# Nanobody mutations against a DUF427 domain-containing protein

Target, a DUF427 domain-containing protein from Methylobacteriaceae: MAADGRTLKVVHRASGTVLAEGPTGWGMTRFDGGIYIRRRHLVGGTFSVGIVPGLCVYKGFYLSLDYTPPDGPVERALGWIYVVPNPLLPFIWYRVAVPKDHPALDCIA

Starting nanobody (numbered sequentially, not by an antibody scheme): QVQLQESGGGLVQAGSSLRLACAATGSISSFNVLGWYRQAPGKQRGMVAIITKGGSTFYADSVKGRFTISRDNAKNTVYLQMNSLKPEDTATYYCHAVRIDSSSYNLDVKTYWGQGTQVTVSS

The predicted pose of the binder on its target:
């Protein structure tokens, strides 16, 4: 986990919405293909619990999250949330996560 | 607000069965995840069994085929049926619940833990 202090933005490409913005590190953590976002850094649109649960033997049990931009269609299963986390990975607990490399998203440092 | 109270633990011989119950002071039908966790001395608390709002179940490999999680929404209770108990099942067992309010702008995640019930399996 790197804490370099630079601001990271996650932009929903189709709508232009900044869905998350905050400092790289504890607030916006890059880990294992995802960006784990403290709730206070979620700034545009809404996430809701999707249909599909999953288990990662390393990271724990998660639920999928759907994303709805303020004025566009839902992006199904764009993110996830670990609700039974590995106690050794506190920076993922109950955080909204989105993929670092996804066609719907631009991640701008 | 919501309180979780476990019951049904005890001291049993290897090969015995126990049924744990976790009673909630409020409705359990709204919880996205209900589950049982256990912690033995000197070890991390680990998942034993989970049941989702939609009825999907997940088990730790060490308990598959021996333990069954279920829920009774009318009684606001989640159960863990533990069969063929082994000494390595000895632990404090905790009930766990997660509710996610997706109507809020920044997702409101509430988690609840019970106080635990001791299960001791002697050889």
């Amino acid at each position: 986990m790197a804490a370099d202090g630079r601001t990271l933005k996650v932009v929903h490409r189709a709508s232009g919405t900044v869905l998350a913005e905050g400092p790289t590190g504890w607030g916006m953590t890059r880990f294992d293909g995802g960006i784990y976002i403290r709730r206070r850094h979620l700034v545009g649109g809404t996430f809701s619990v999707g249909i599909v649960p999953g288990l990662c033997v390393y990271k724990g049990f998660y639920l999928s999250l759907d994303y709805t931009p303020p004025d566009g269609p839902v992006e199904r299963a764009l993110g996830w949330i670990y609700v039974v986390p590995n106690p050794l990975l506190p920076f993922i607990w109950y955080r909204v996560a989105v993929p670092k490399d996804h066609p719907a998203l631009d991640c701008i440092a | 607000q919501v309180q979780l109270q476990e019951s049904g633990g005890g001291l049993v011989q290897a090969g015995s069965s126990l049924r744990l119950a976790c009673a909630a002071t409020g409705s359990i039908s709204s919880f996205n995840v209900l589950g049982w966790y256990r912690q033995a001395p000197g070890k991390q608390r680990g998942m034993v069994a989970i049941i989702t709002k939609g009825g999907s179940t997940f088990y730790a490999d060490s308990v598959k085929g021996r333990f069954t999680i279920s829920r009774d929404n009318a009684k606001n209770t989640v159960y863990l049926q533990m069969n063929s108990l082994k000494p390595e099942d000895t632990a404090t067992y905790y009930c766990h619940a997660v509710r996610i309010d997706s109507s809020s702008y920044n997702l409101d995640v509430k988690t609840y833990w019970g106080q635990g019930t001791q299960v001791t399996v002697s050889s």

All structures and binding outcomes here were predicted by computation rather than measured.

## Trial 1: N32V

Due to N32V, the predicted interaction was undermined. In the binder's CDR1, N32 had only grazed target V49 and L63. Valine might have suited those hydrophobic neighbours, but the variant could not be placed reliably, leaving the loss unexplained. The starting design remained the incumbent.

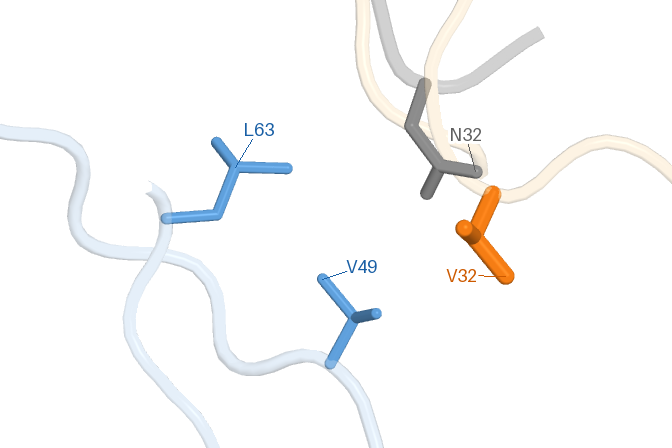
N32V beside target V49 and L63, with the old side chain gray, the new one orange and target residues blue. Here and below, any dashes link polar atoms that lie close in one sampled model; some don't hold up in repeat predictions, and the text doesn't count them.

## Trial 2: Y105W

With Y105W in place, the binder was predicted to underperform the incumbent. Y105 in CDR3 had made marginal contact with target L42. Tryptophan offered a larger ring, but no dependable model of the complex emerged to show where it would sit.

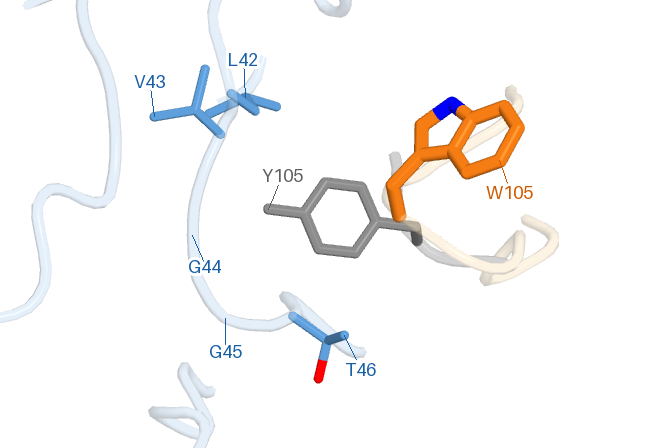
Y105W near target L42 through T46.

## Trial 3: N32F

For the N32F variant, predicted affinity fell relative to the incumbent. An aromatic ring near target V49 and L63 left the binding mode uncertain, as valine had. This suggested that adding hydrophobic surface at this CDR1 position was unhelpful.

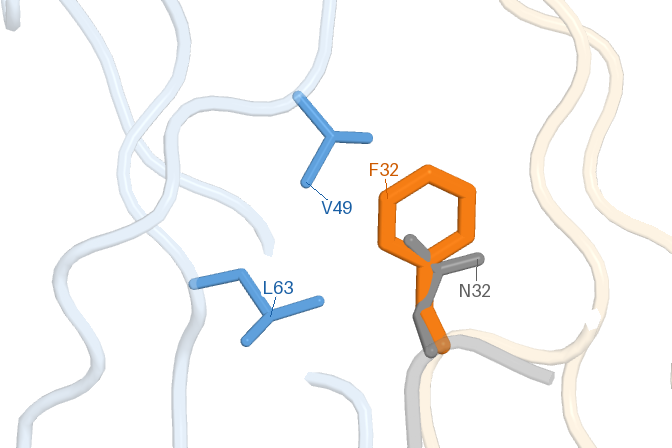
N32F beside target V49 and L63.

## Trial 4: N106G and T111D

Due to N106G and T111D, the modelled interaction was reinforced, and both CDR3 mutations were carried forward. Binder position 106 brushed target R39 and L42 before and after. D111 still lay against target Y94, as threonine had, and added a hydrogen bond, for which a carboxylate and a tyrosine hydroxyl are natural partners. That bond or glycine's backbone freedom may have helped, but the trial did not separate them.

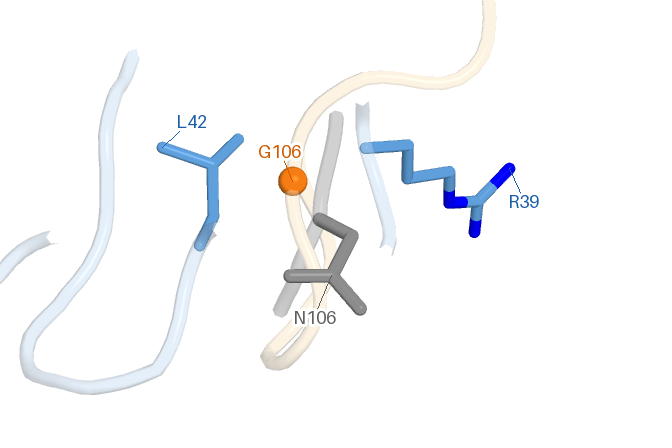
N106G near target R39 and L42.

## Trial 5: I100R and D111W

With I100R and D111W in place, the binder was predicted to fall far short of the incumbent. In CDR3, I100 had rested on target V49, and D111 had hydrogen-bonded to target Y94. The variant had no reliable placement. A charge in hydrophobic surroundings, a bulky ring replacing a hydrogen-bond acceptor, or both could have been responsible.

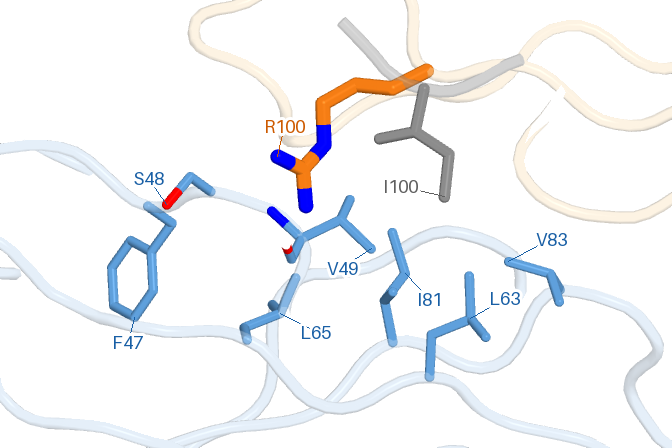
I100R, overlaid on the earlier design's pose, near target F47, V49, L63 and V83.

## Trial 6: F58L and V109N

For the variant carrying F58L and V109N, computed affinity fell steeply. F58 in CDR2 had lain against target P53 and F61, and V109 in CDR3 against target Y94. Both mutations reduced nonpolar surface, a plausible cost, but the new complex was too uncertain to interpret and neither could be blamed individually.

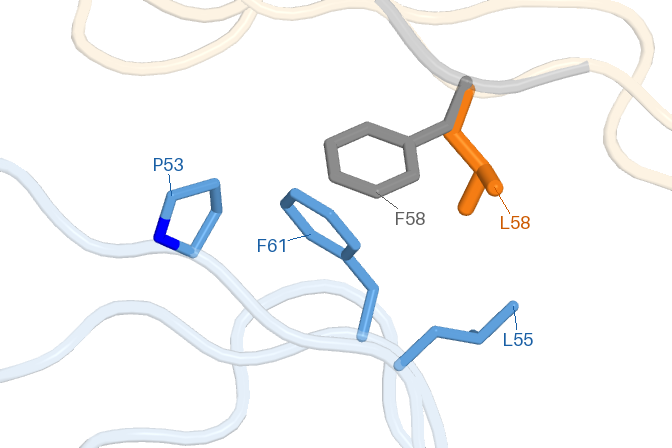
F58L, overlaid on the earlier design's pose, near target P53, L55 and F61.

## Trial 7: S103T

S103T left the predicted interaction essentially undisturbed, and the incumbent stayed. S103 in CDR3 had hydrogen-bonded to target R39, whereas threonine merely skimmed target T46. The serine's bond therefore seemed dispensable.

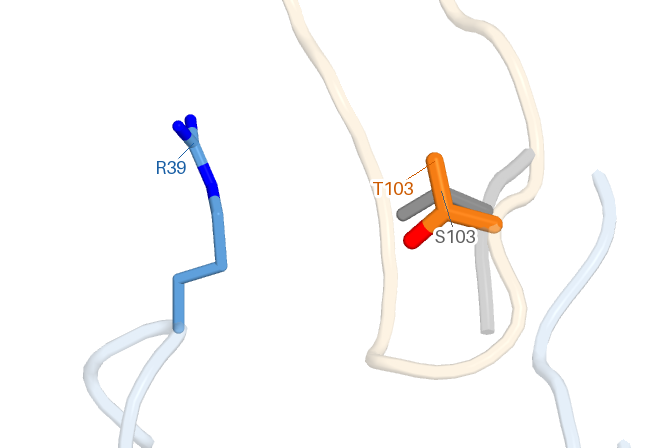
S103T near target R39.

## Trial 8: L107E

With L107E in place, the binder was predicted to underperform the incumbent by a wide margin. L107 in CDR3 had nestled among target F47, L65 and V96. The glutamate variant gave no trustworthy binding mode, probably because burying a carboxylate among nonpolar side chains strips away its water without compensation.

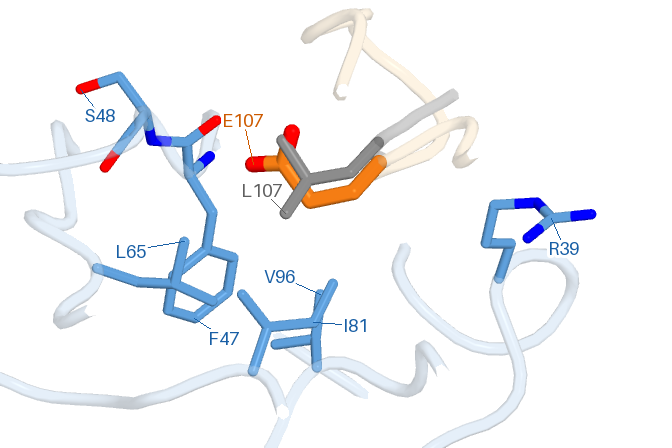
L107E among target R39, F47, L65 and V96.

## Trial 9: S103P

For the S103P variant, predicted affinity rose, and it became the incumbent. Proline gave up the serine's hydrogen bond to target R39 and only lightly touched R39 and T46.

Elsewhere, binder L107 gained a backbone hydrogen bond to target R39, and binder H96 a hydrogen bond to target Y94. Binder V33 shifted from target F61 to V83, while binder T52 and V98 lost contact with target P53 and V83, respectively. Proline restricts the backbone, so it may have favored a loop shape that seated the binder better.

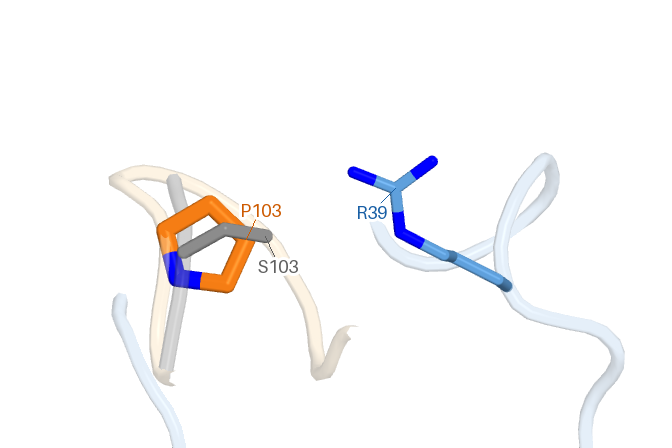
S103P near target R39.

## Trial 10: F58D

Due to F58D, the computed interaction was strengthened, and the mutation was kept. The CDR2 phenylalanine had contacted target P53 and F61, while aspartate sat against target C56 and F61. An aromatic ring was evidently unnecessary here, though these contacts did not explain the advantage of a charged residue.

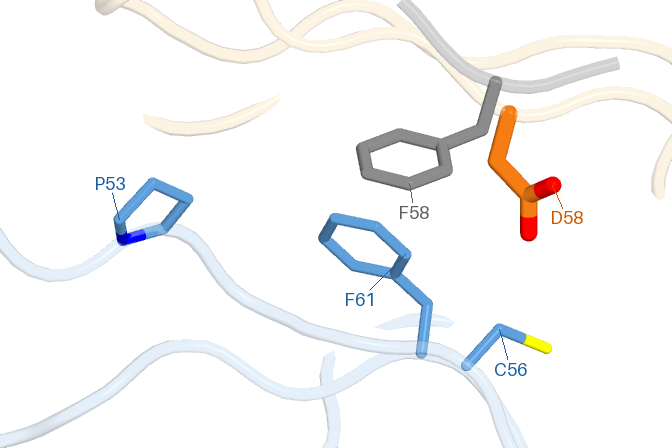
F58D beside target P53, C56 and F61.

## Trial 11: N32L

With N32L in place, the binder was predicted to trail the incumbent badly. Leucine settled against target V49, where asparagine had only grazed V49 and L63. Closer hydrophobic contact did not account for the loss. Asparagine's polar amide may instead have supported the shape of CDR1.

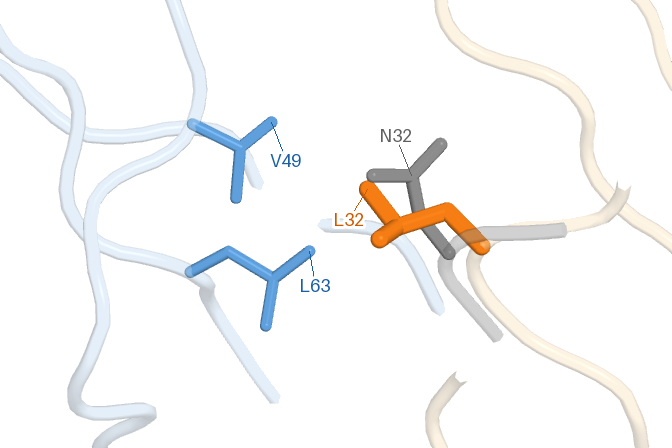
N32L beside target V49 and L63.

## Trial 12: D58F and G106N

For the variant with D58F and G106N, which restored two starting residues, predicted affinity dropped sharply. In the incumbent, binder G106 had by then formed backbone-to-backbone hydrogen bonds with target G45 and F47. Asparagine lost these and leaned on target R39, suggesting that glycine let the two backbones meet.

Binder F58 traded target C56 for P53 while keeping F61. Binder T52 also regained target P53, and binder V33 moved from target V83 to F61 and L63. Framework residues Y37 and M47 lost target P85 and V84, respectively. The cost could not be divided between the two mutations.

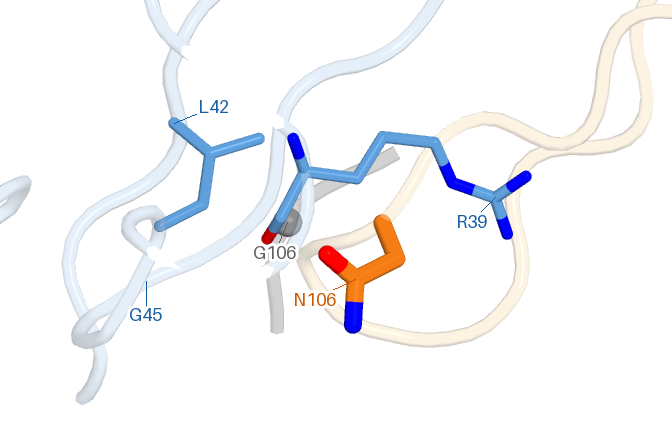
G106N near target R39, L42 and G45.

## Trial 13: N32I

Due to N32I, the modelled interaction was weakened. Isoleucine pressed against both target V49 and L63, which the binder's asparagine had scarcely reached. As with leucine, more nonpolar contact apparently failed to make up for whatever asparagine provided.

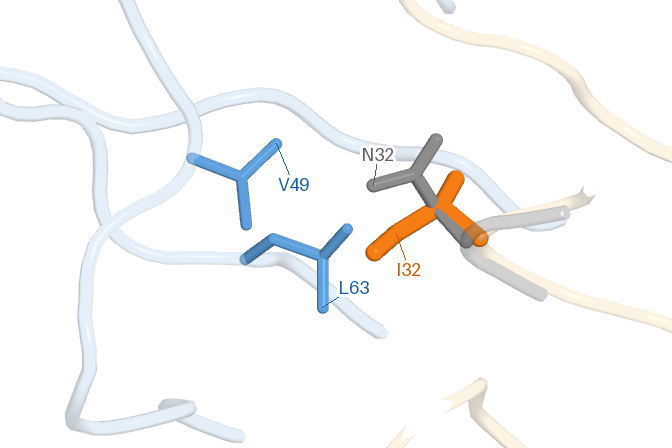
N32I beside target V49 and L63.

## Trial 14: N32Y and Y105W

With N32Y and Y105W in place, the binder was predicted to perform far below the incumbent. Binder Y32 made firmer contact with target V49. The incumbent's Y105 had lain along target L42, V43 and G44, with a backbone hydrogen bond to R39. Tryptophan lost that bond and only skimmed target R39, L42, G45 and T46, although binder D108 gained contact with R39. The larger ring seemed to fit poorly, but either mutation could have contributed.

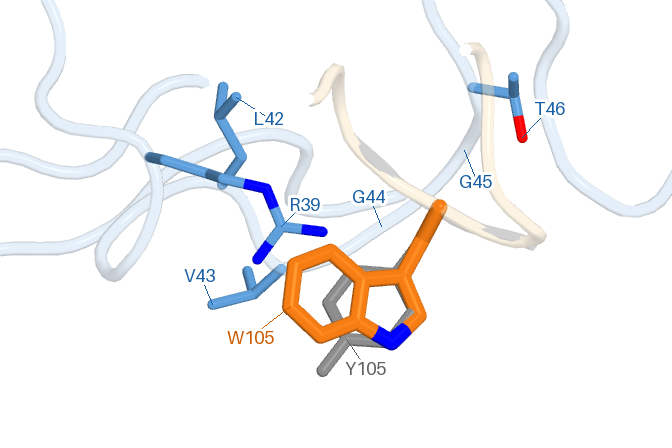
Y105W near target R39 and L42 through T46.

## Trial 15: S102L

For the S102L variant, expected affinity fell far below the incumbent's. S102 in CDR3 had hydrogen-bonded to the backbone of target F47 and rested on S48. Leucine, lacking a hydroxyl, kept only the S48 contact. Binder P103 and S104 also lost their backbone hydrogen bonds to target T46, and binder Y105 came away from target L42, while binder D108 gained contact with target R39. The serine probably anchored this stretch of the loop.

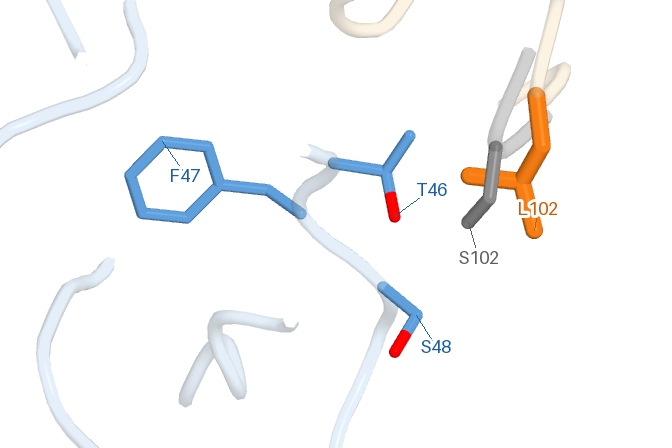
S102L beside target T46, F47 and S48.

## Trial 16: D111L

Due to D111L, the predicted interaction was undermined. Leucine stayed against target Y94 but could not hydrogen-bond to it. Binder H96 lost its own bond to Y94, and framework Y37 lost contact with target V84 and P85. This single mutation supported the inference that binder position 111 benefited from a polar partnership with the tyrosine.

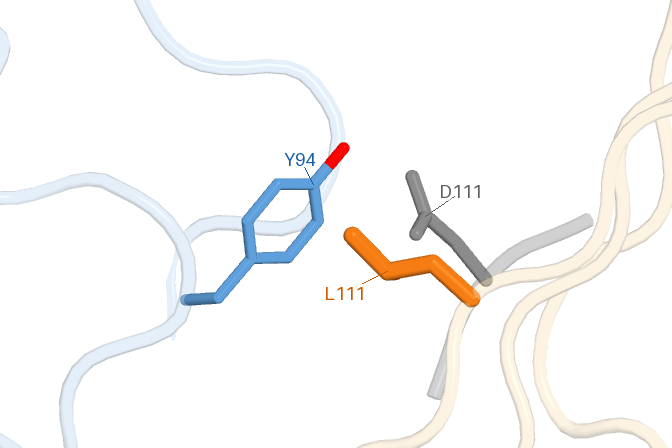
D111L beside target Y94.

## The best design

The best design came from trial 10 and carried F58D, S103P, N106G and T111D. It was predicted to bind far better than the starting nanobody, and its interface was modelled with confidence.

Final sequence: QVQLQESGGGLVQAGSSLRLACAATGSISSFNVLGWYRQAPGKQRGMVAIITKGGSTDYADSVKGRFTISRDNAKNTVYLQMNSLKPEDTATYYCHAVRIDSPSYGLDVKDYWGQGTQVTVSS

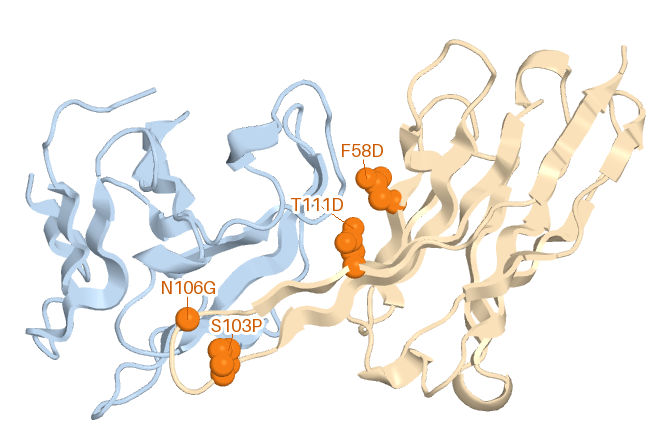
The whole final complex, with the target pale blue, the binder pale orange and side chains that differ from the start as orange spheres.

## What this target wants from a binder

The predictions favored a CDR3 that hydrogen-bonded along target G45, T46 and F47, using a small hydroxyl side chain at binder 102, proline at 103 and glycine at 106. Binder Y105 covered target L42 through G44, hydrophobic L107 sat among target F47, L65 and V96, and binder D108 formed a salt bridge with target R39. Around target Y94, the favored arrangement combined hydrogen bonds from binder H96 and D111 with nonpolar contact from V98 and V109.

In CDR2, aspartate was preferred to phenylalanine at 58, beside target C56 and F61. Binder V33, Y37, M47, I50 and T52 covered target F61 and V83 through P85, though none was varied.

The predictions disfavored hydrophobic replacements for binder N32, even those that added contact, along with leucine at 102 or 111, tryptophan at 105 and glutamate at 107. Keeping binder I100, which rested on target V49, and binder V109 nonpolar also looked prudent, but that evidence came only from paired mutations.